# Changing a nanobody against a bacterial DUF2203 family protein

The target is a bacterial DUF2203 family protein.

Target sequence: MKLFTVEEANRLLPKVRAIVEEIQRAHRQLRAFREEARRAAQKSEANGGIDGGALFAAALVGMSERILELETLGVQLKDCERGLVDFPHLRDGRVVLLCWHVGEGDQIEWWHEWDAGFAGRQRL

Starting nanobody, numbered sequentially rather than by an antibody scheme: QVQLQESGGGLVQAGGSLRLSCAASGSIESITQAGWYRQAPGKQREFVAISIGGETAEAGSVKGRFTISRDNAKNTVYLQMNSLEPEDTAVYYCNVRIKRQSYWGQGTQVTVSA

The predicted pose of the binder on its target:
């Protein structure tokens, strides 16, 4: 497990944002495919063509590769839809999580205890 | 109520190994985080290693040489120190977190001779 300072996490944030935005896009594509498949089954339609299957598989592979890239950086993905990530950080002799999601600015502003999750966020 | 007993320190020659132990007693709650810190004379206390959620991290200066582990059945935390150097000479402190409260050991001296 990598421990980040606030400065290290902020330096990595542009790369993390790009990766997370790709994950969000793949997640939306996968959800759209699942929704279309459900609608087609309800209407008894056989519309799931080879192109749709290939696009679904490509989204899965792309998402898996981006998730692995985050793990290699030591960044924890917590919510694919919201683009929520945590960075392990040493604070006052314990490990906490620096917390950021895509809808936030270009600097990390939040942290929470390891077991508290997003709801327990406190400002830096 | 919670008491920490550190052991395994002492004098060792450079290149040698030691295993530090930190046993927690007086609580029925499980350890959620455990760590080792050290303080050399005239220096501030510095991070050595931590264990949380099945993960571990080590300070860069000890990475590859020191390994933290836990025995949850014994409520005991270990620090395996290999390839010891004179610069590792310090008082080593155990820190454990139980039910959102941190506890510190009294420290154990490690002295590495050239």
């Amino acid at each position: 497990m990598k421990l980040f300072t606030v400065e290290e996490a902020n330096r990595l944030l542009p790369k993390v944002r790009a990766i997370v935005e790709e994950i969000q896009r793949a997640h939306r594509q996968l959800r759209a495919f699942r929704e279309e498949a459900r609608r087609a089954a309800q209407k008894s339609e056989a519309n799931g063509g080879i192109d749709g299957g290939a696009l679904f598989a490509a989204a899965l592979v792309g998402m898996s590769e981006r998730i692995l890239e985050l793990e290699t950086l030591g960044v924890q993905l917590k919510d694919c839809e919201r683009g929520l990530v945590d960075f392990p950080h040493l604070r006052d002799g314990r490990v906490v999580l620096l917390c950021w999601h895509v809808g936030e600015g270009d600097q990390i502003e939040w942290w929470h205890e390891w077991d508290a999750g997003f709801a327990g966020r406190q400002r830096l | 109520q919670v008491q920490l007993q550190e052991s395994g320190g002492g004098l060792v020659q450079a290149g040698g190994s030691l295993r530090l132990s930190c046993a927690a007693s007086g609580s029925i709650e499980s350890i959620t985080q455990a760590g080792w810190y050290r303080q050399a004379p005239g220096k501030q206390r510095e991070f050595v290693a931590i264990s949380i959620g099945g993960e571990t991290a080590e300070a860069g200066s000890v990475k590859g040489r020191f390994t933290i582990s836990r025995d949850n059945a014994k409520n005991t935390v270990y620090l395996q120190m290999n390839s010891l150097e004179p610069e590792d000479t310090a008082v080593y402190y155990c820190n454990v977190r139980i039910k959102r409260q941190s506890y510190w050991g009294q420290g154990t001296q490690v002295t590495v001779s050239a």

All structures and rankings here come from computed predictions, not from binding measurements.

## 1. What does I52V/R97I do to the starting nanobody?

It ranks worse, so the starting design remains the template, the best design so far and the basis for the next mutant. The changes shorten a side chain in the binder's CDR2 loop and remove a positive charge from CDR3. Neither design is placed reliably on the target, so contacts cannot explain the difference.

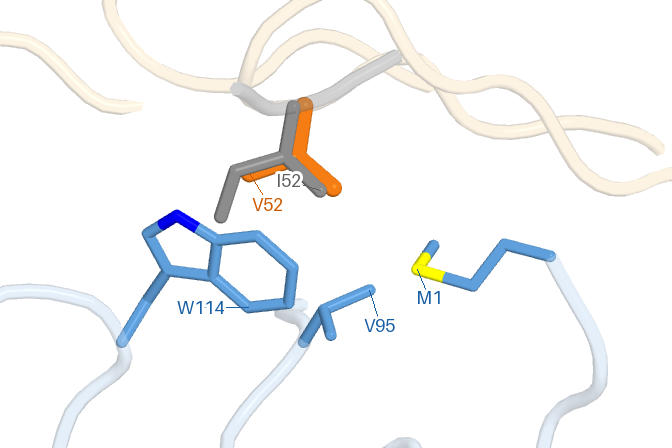
The binder's I52V change near target Met1, Val95 and Trp114, with the old side chain gray, the new one orange and target residues blue. Only one of the repeated predictions is pictured each time, with dashes for its possible hydrogen bonds; only those that persist from model to model count as bonds in the text.

## 2. How does G53N/E55W fare?

This mutant also ranks worse. In CDR2, a flexible glycine becomes asparagine and an acidic glutamate becomes a bulky tryptophan. The binder's placement is still uncertain, which leaves the cause unknown.

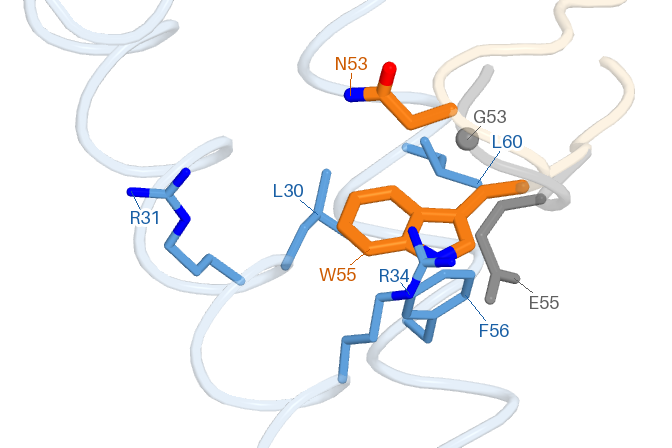
G53N/E55W, with the old binder laid onto the new pose near target Leu30, Arg31, Arg34, Phe56 and Leu60.

## 3. What happens with S102Q?

It ranks far better and becomes the template. The nanobody now has a well-defined predicted pose, in which Gln102 of CDR3 rests against target Arg94. Glutamine is polar like serine but reaches farther, which may let it meet the long arginine side chain.

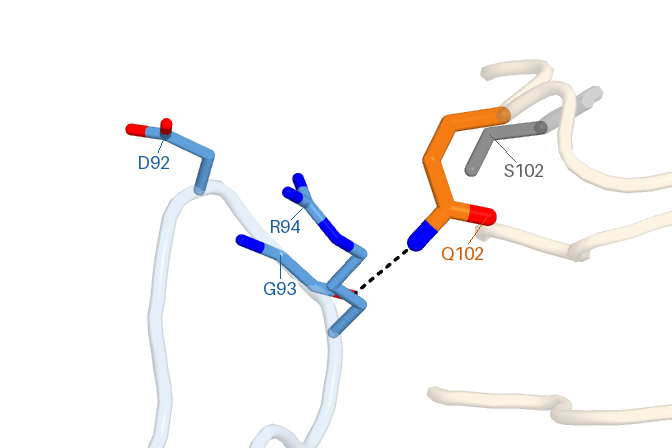
S102Q beside target Asp92, Gly93 and Arg94.

## 4. What does R97I do on its own?

The mutant ranks far worse. In the template, binder Arg97 forms a salt bridge with target Glu113 and lies against target Arg94, despite the two arginines' like charges. With isoleucine there is no dependable pose. Losing both the bridge and arginine's reach may unsettle this template, though that does not show that either is essential.

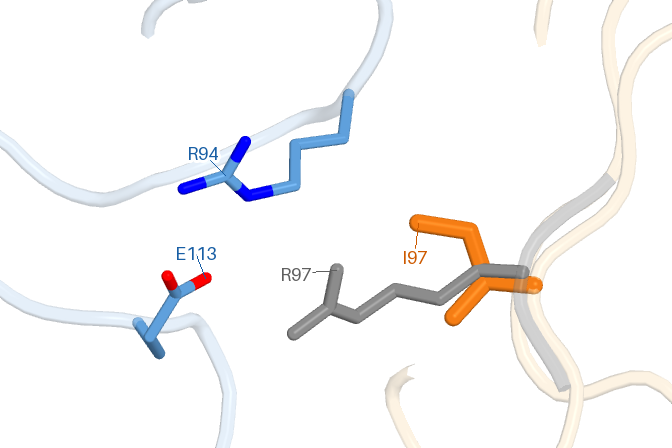
R97I with target Arg94 and Glu113.

## 5. How does T56I/R100G compare with the template?

It ranks far worse. Binder position 56 keeps its hydrogen bond to target Met1, a link between backbones that needs no particular side chain. Gly100 in CDR3, however, loses the salt bridge that arginine made with target Asp115, and binder Arg97 no longer leans on target Arg94. The lost bridge and a looser loop are plausible causes, but neither change is tested alone.

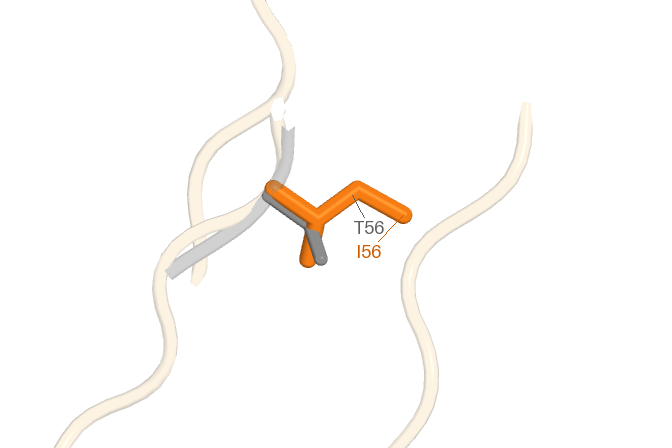
The binder's T56I change, with no target residue close enough to be drawn.

## 6. What is the effect of R97G?

This change ranks far worse, and the pose becomes uncertain. Glycine has no side chain to replace arginine's contacts with target Arg94 and Glu113. It also allows more backbone motion, which may make CDR3 harder to hold in place.

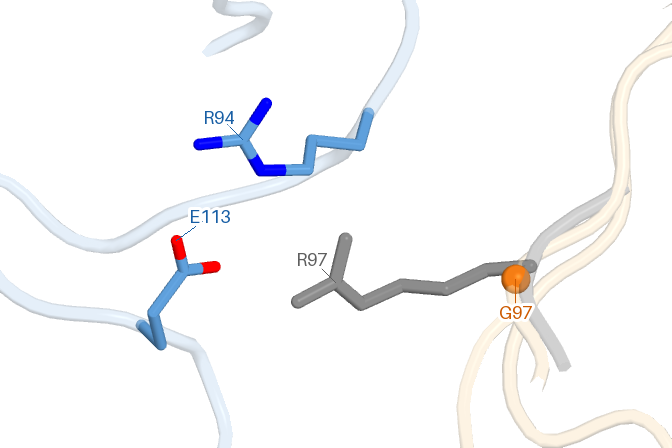
R97G near target Arg94 and Glu113.

## 7. Where does R97S/R100P rank?

It ranks far worse than the template, with no reliable placement. The pair removes the binder arginines that form salt bridges with target Glu113 and Asp115. Serine offers little packing surface and proline restricts the loop's backbone, so either change could contribute.

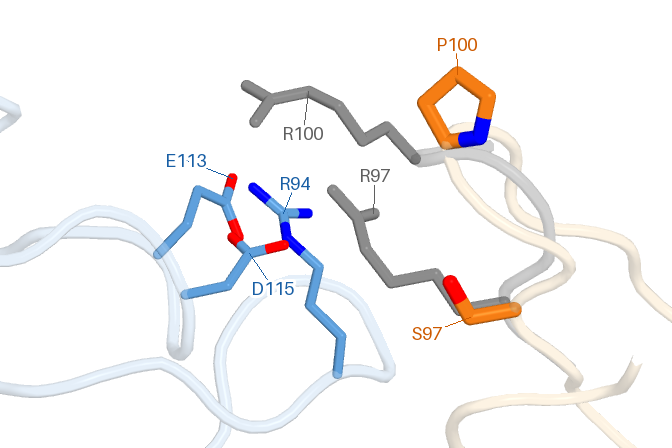
R97S/R100P laid onto the template's pose, beside target Arg94, Glu113 and Asp115.

## 8. What about R97L?

The ranking is about the same, and the template stays. Binder Leu97 gives up the salt bridge to target Glu113 but still lies against target Arg94, now without a like charge. Binder Arg100 gains contact with target Glu113, and binder Gln102 hydrogen-bonds to the backbone of target Asp92. The bridge at position 97 thus appears dispensable when a side chain fits and its neighbors adjust.

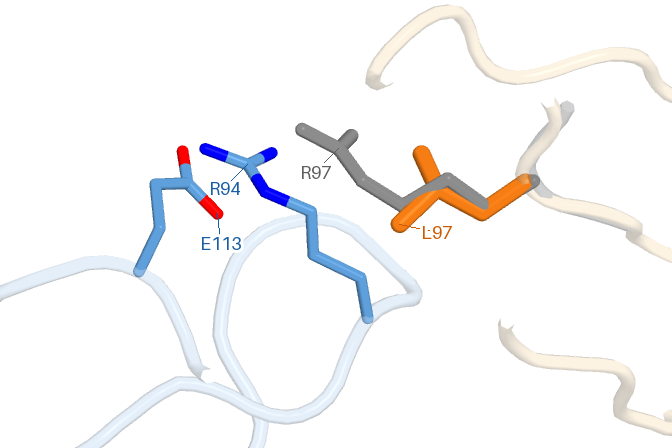
R97L alongside target Arg94 and Glu113.

## 9. What follows from Q33L/E55L?

The pair ranks far worse and loses the well-defined pose. In the template, Gln33 of CDR1 touches target Val95 and hydrogen-bonds to its backbone, while binder Glu55 rests on target Met1. Leucine's side chain cannot make that hydrogen bond, a possible explanation, although the two changes are not separated.

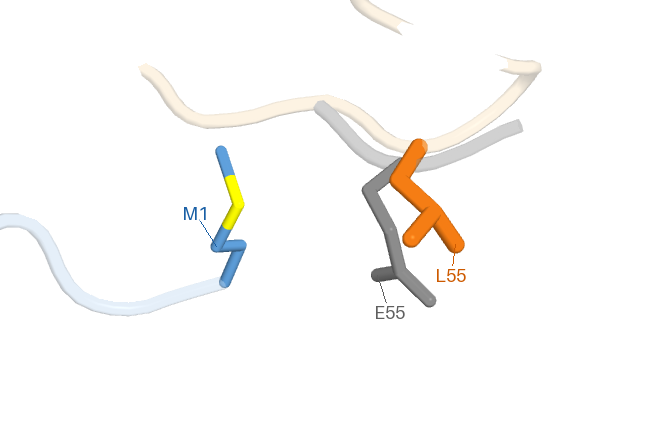
E55L near target Met1, with the mutant laid onto the template's pose.

## 10. How does the design respond to N95H?

It ranks worse. Binder Asn95, at the base of CDR3, only grazes target Gly93, whereas histidine forms a hydrogen bond to that residue's backbone. Meanwhile, binder Arg97 loses its packing against target Arg94. The ring may disturb its surroundings by more than the new bond repays.

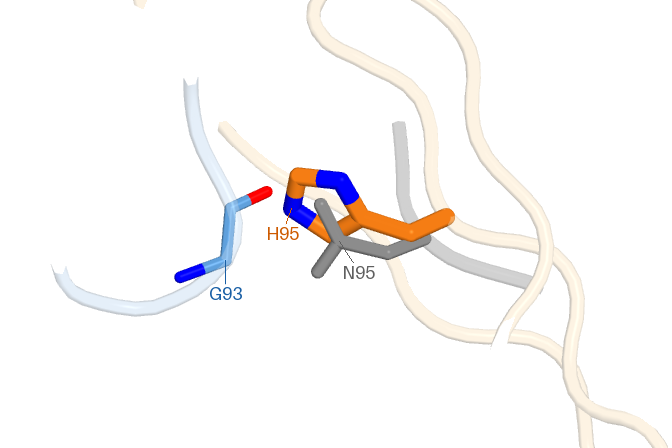
N95H next to target Gly93.

## 11. What does E55T/T56D do?

This mutant ranks worse, for reasons the contacts do not reveal. Binder Thr55 still rests on target Met1, and binder Asp56 keeps the backbone hydrogen bond to it. The negative charge moves one position along CDR2, but whether that matters is unclear.

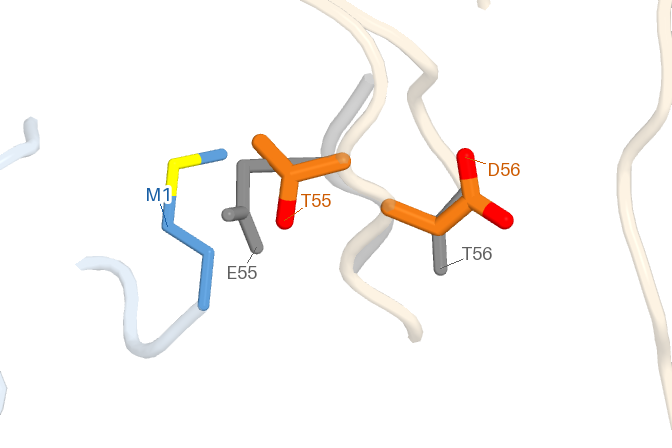
E55T/T56D beside target Met1.

## 12. How does I52V/R97I fare on the current template?

It ranks better and becomes the template, carrying S102Q with it. Binder Val52 touches target Met1, Val95 and Trp114, just as isoleucine did. Binder Ile97 sits against target Arg94 without the like charge, and the bridge to target Glu113 is gone. Binder Gln102 trades its packing on target Arg94 for a hydrogen bond to the backbone of target Asp92.

R97I alone ranks far worse on the same background, so I52V makes the difference when Ile97 is present. Perhaps the smaller valine lets the binder settle in a way that suits Ile97. The same pair ranks worse in mutant 1, so its benefit also depends on Gln102.

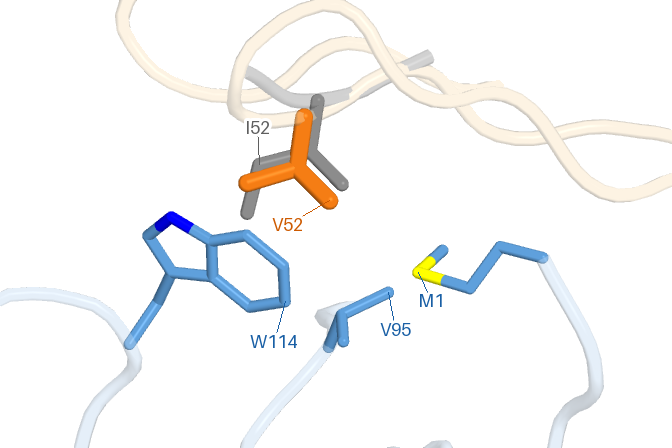
I52V among target Met1, Val95 and Trp114.

## 13. What comes of I50L/G53M?

The mutant ranks far worse and can no longer be placed with confidence. In the template's CDR2, Ile50 lies against target Arg94 and Val95, and Gly53 just brushes target Trp114. Leucine branches differently from isoleucine, while methionine adds bulk where there was none. Either might spoil a close fit.

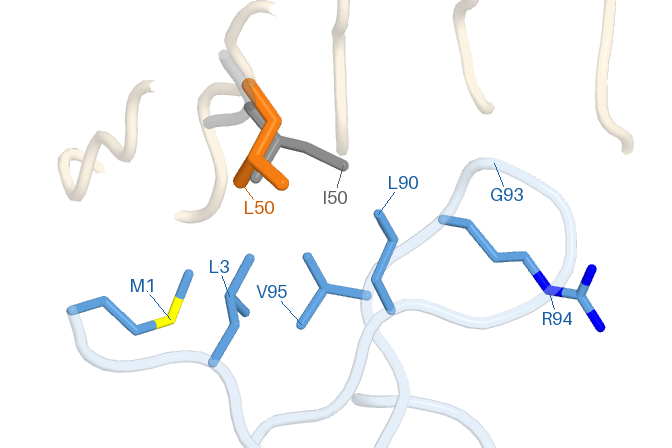
I50L with target Met1, Leu3, Leu90, Gly93, Arg94 and Val95.

## 14. How does Q33D rank?

It ranks worse, and the binder takes a different pose. Binder Gln33's packing and hydrogen bond with target Val95 give way to a hydrogen bond from Asp33 to target His27. Aspartate is shorter, charged and lacks the amide's hydrogen-bond donor, so it probably cannot fill glutamine's role at the original site.

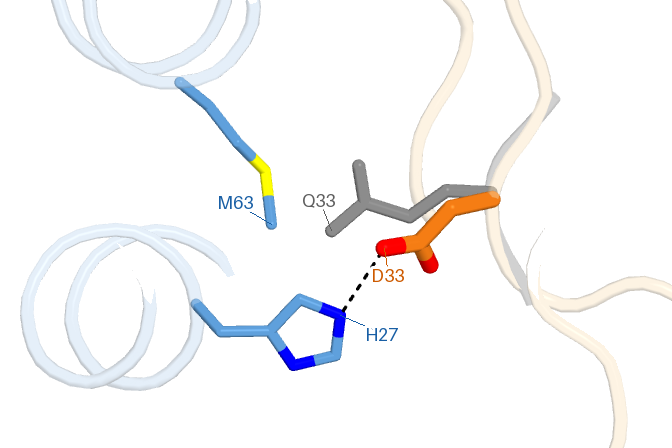
Q33D near target His27 and Met63, with the old binder laid onto the new pose.

## 15. What is the result of Q33K/I50R?

This pair ranks far worse, leaving no trustworthy pose. Both original binder residues touch target Val95, and Ile50 also meets target Arg94. Long, positive side chains seem a poor match for a nonpolar valine next to an arginine, though neither change can be singled out.

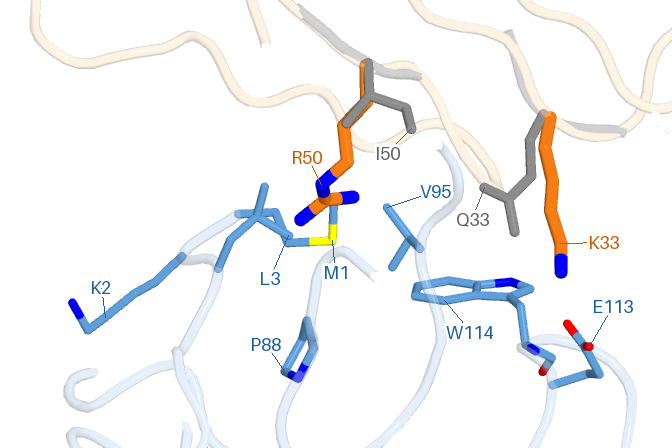
Q33K/I50R laid onto the template's pose, near target residues including Met1, Lys2, Val95, Glu113 and Trp114.

## 16. Where does E55Q/N95M stand?

It ranks better, and both changes enter the template. Binder Gln55 rests on target Met1 as glutamate did, and binder Met95, like asparagine, makes only glancing contact with target Gly93. The contacts therefore do not explain the gain. Removing a charge beside methionine or making the base of CDR3 less polar could each help.

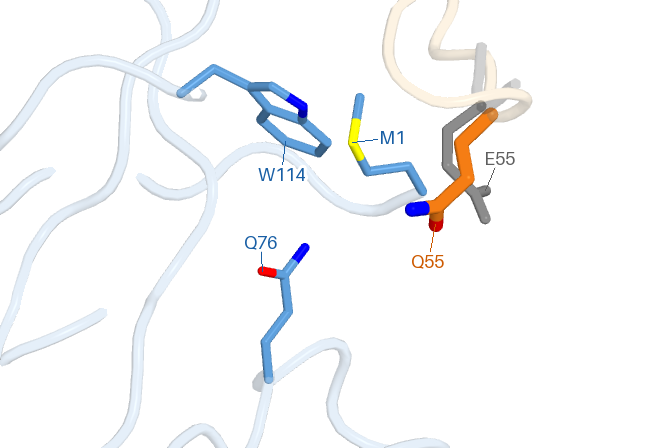
E55Q with target Met1, Gln76 and Trp114.

## 17. What happens with I50T?

It ranks about level with the template and is not carried forward. Binder Thr50 keeps contact with target Val95 but loses target Arg94. Binder Met95 and Gln102 now both touch that arginine, and Gln102 gains a hydrogen bond to the backbone of target Gly93. Threonine branches as isoleucine does, and the new contacts may offset its smaller size.

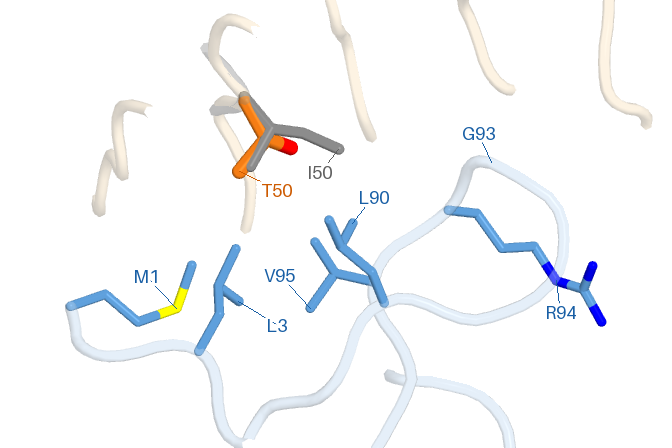
I50T among target Met1, Leu3, Leu90, Gly93, Arg94 and Val95.

## Which design comes out on top?

Mutant 16, carrying I52V/E55Q/N95M/R97I/S102Q, is the best overall. It ranks far better than the starting nanobody and has a confidently predicted interface.

Final sequence: QVQLQESGGGLVQAGGSLRLSCAASGSIESITQAGWYRQAPGKQREFVAISVGGQTAEAGSVKGRFTISRDNAKNTVYLQMNSLEPEDTAVYYCMVIIKRQQYWGQGTQVTVSA

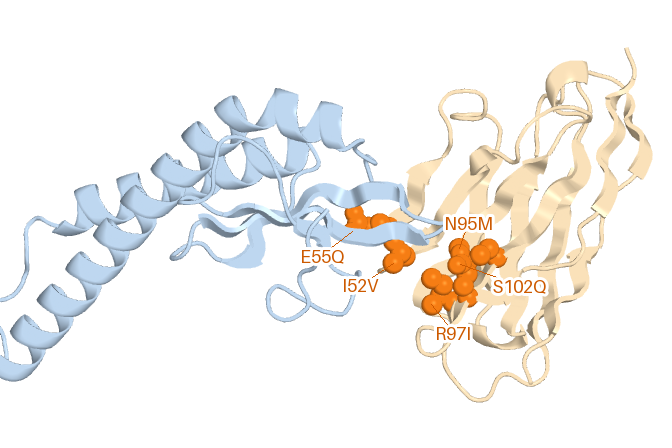
The whole final complex, with the target pale blue, the binder pale orange and the side chains that differ from the start as orange spheres.

## What does this target want from a binder?

The predictions favor hydrogen bonds to the target's backbone from Asp92 to Val95. Binder Gln33 bonds to target Val95, framework Tyr37 to target Gly93, and binder Gln102 to target Asp92. Glutamine seems well suited at 33 and 102, offering both reach and a neutral amide.

They also favor nonpolar packing around target Met1, Leu3, Leu90, Val95 and Trp114, supplied by binder Phe47, Ile50, Val52 and Ala57, with threonine tolerated at 50. Binder Gln55 lies against target Met1, while binder Thr56 holds it backbone to backbone. Gln55 and Met95 are favored as a pair in the binder, and its positions 37, 47 and 57 are untested.

In CDR3, the preferred design keeps Arg100 paired with target Asp115 and sets a sizable side chain at 97 against target Arg94. Arginine or leucine serves there, and so does isoleucine when the binder also has Val52 and Gln102.

The predictions disfavor glycine at binder position 97, histidine at 95, and every tested mutant that replaces Gln33, Gly53 or Arg100, although most of those carry a second change. They reward side chains that fit together, so a change that ranks worse on one template can rank better on another.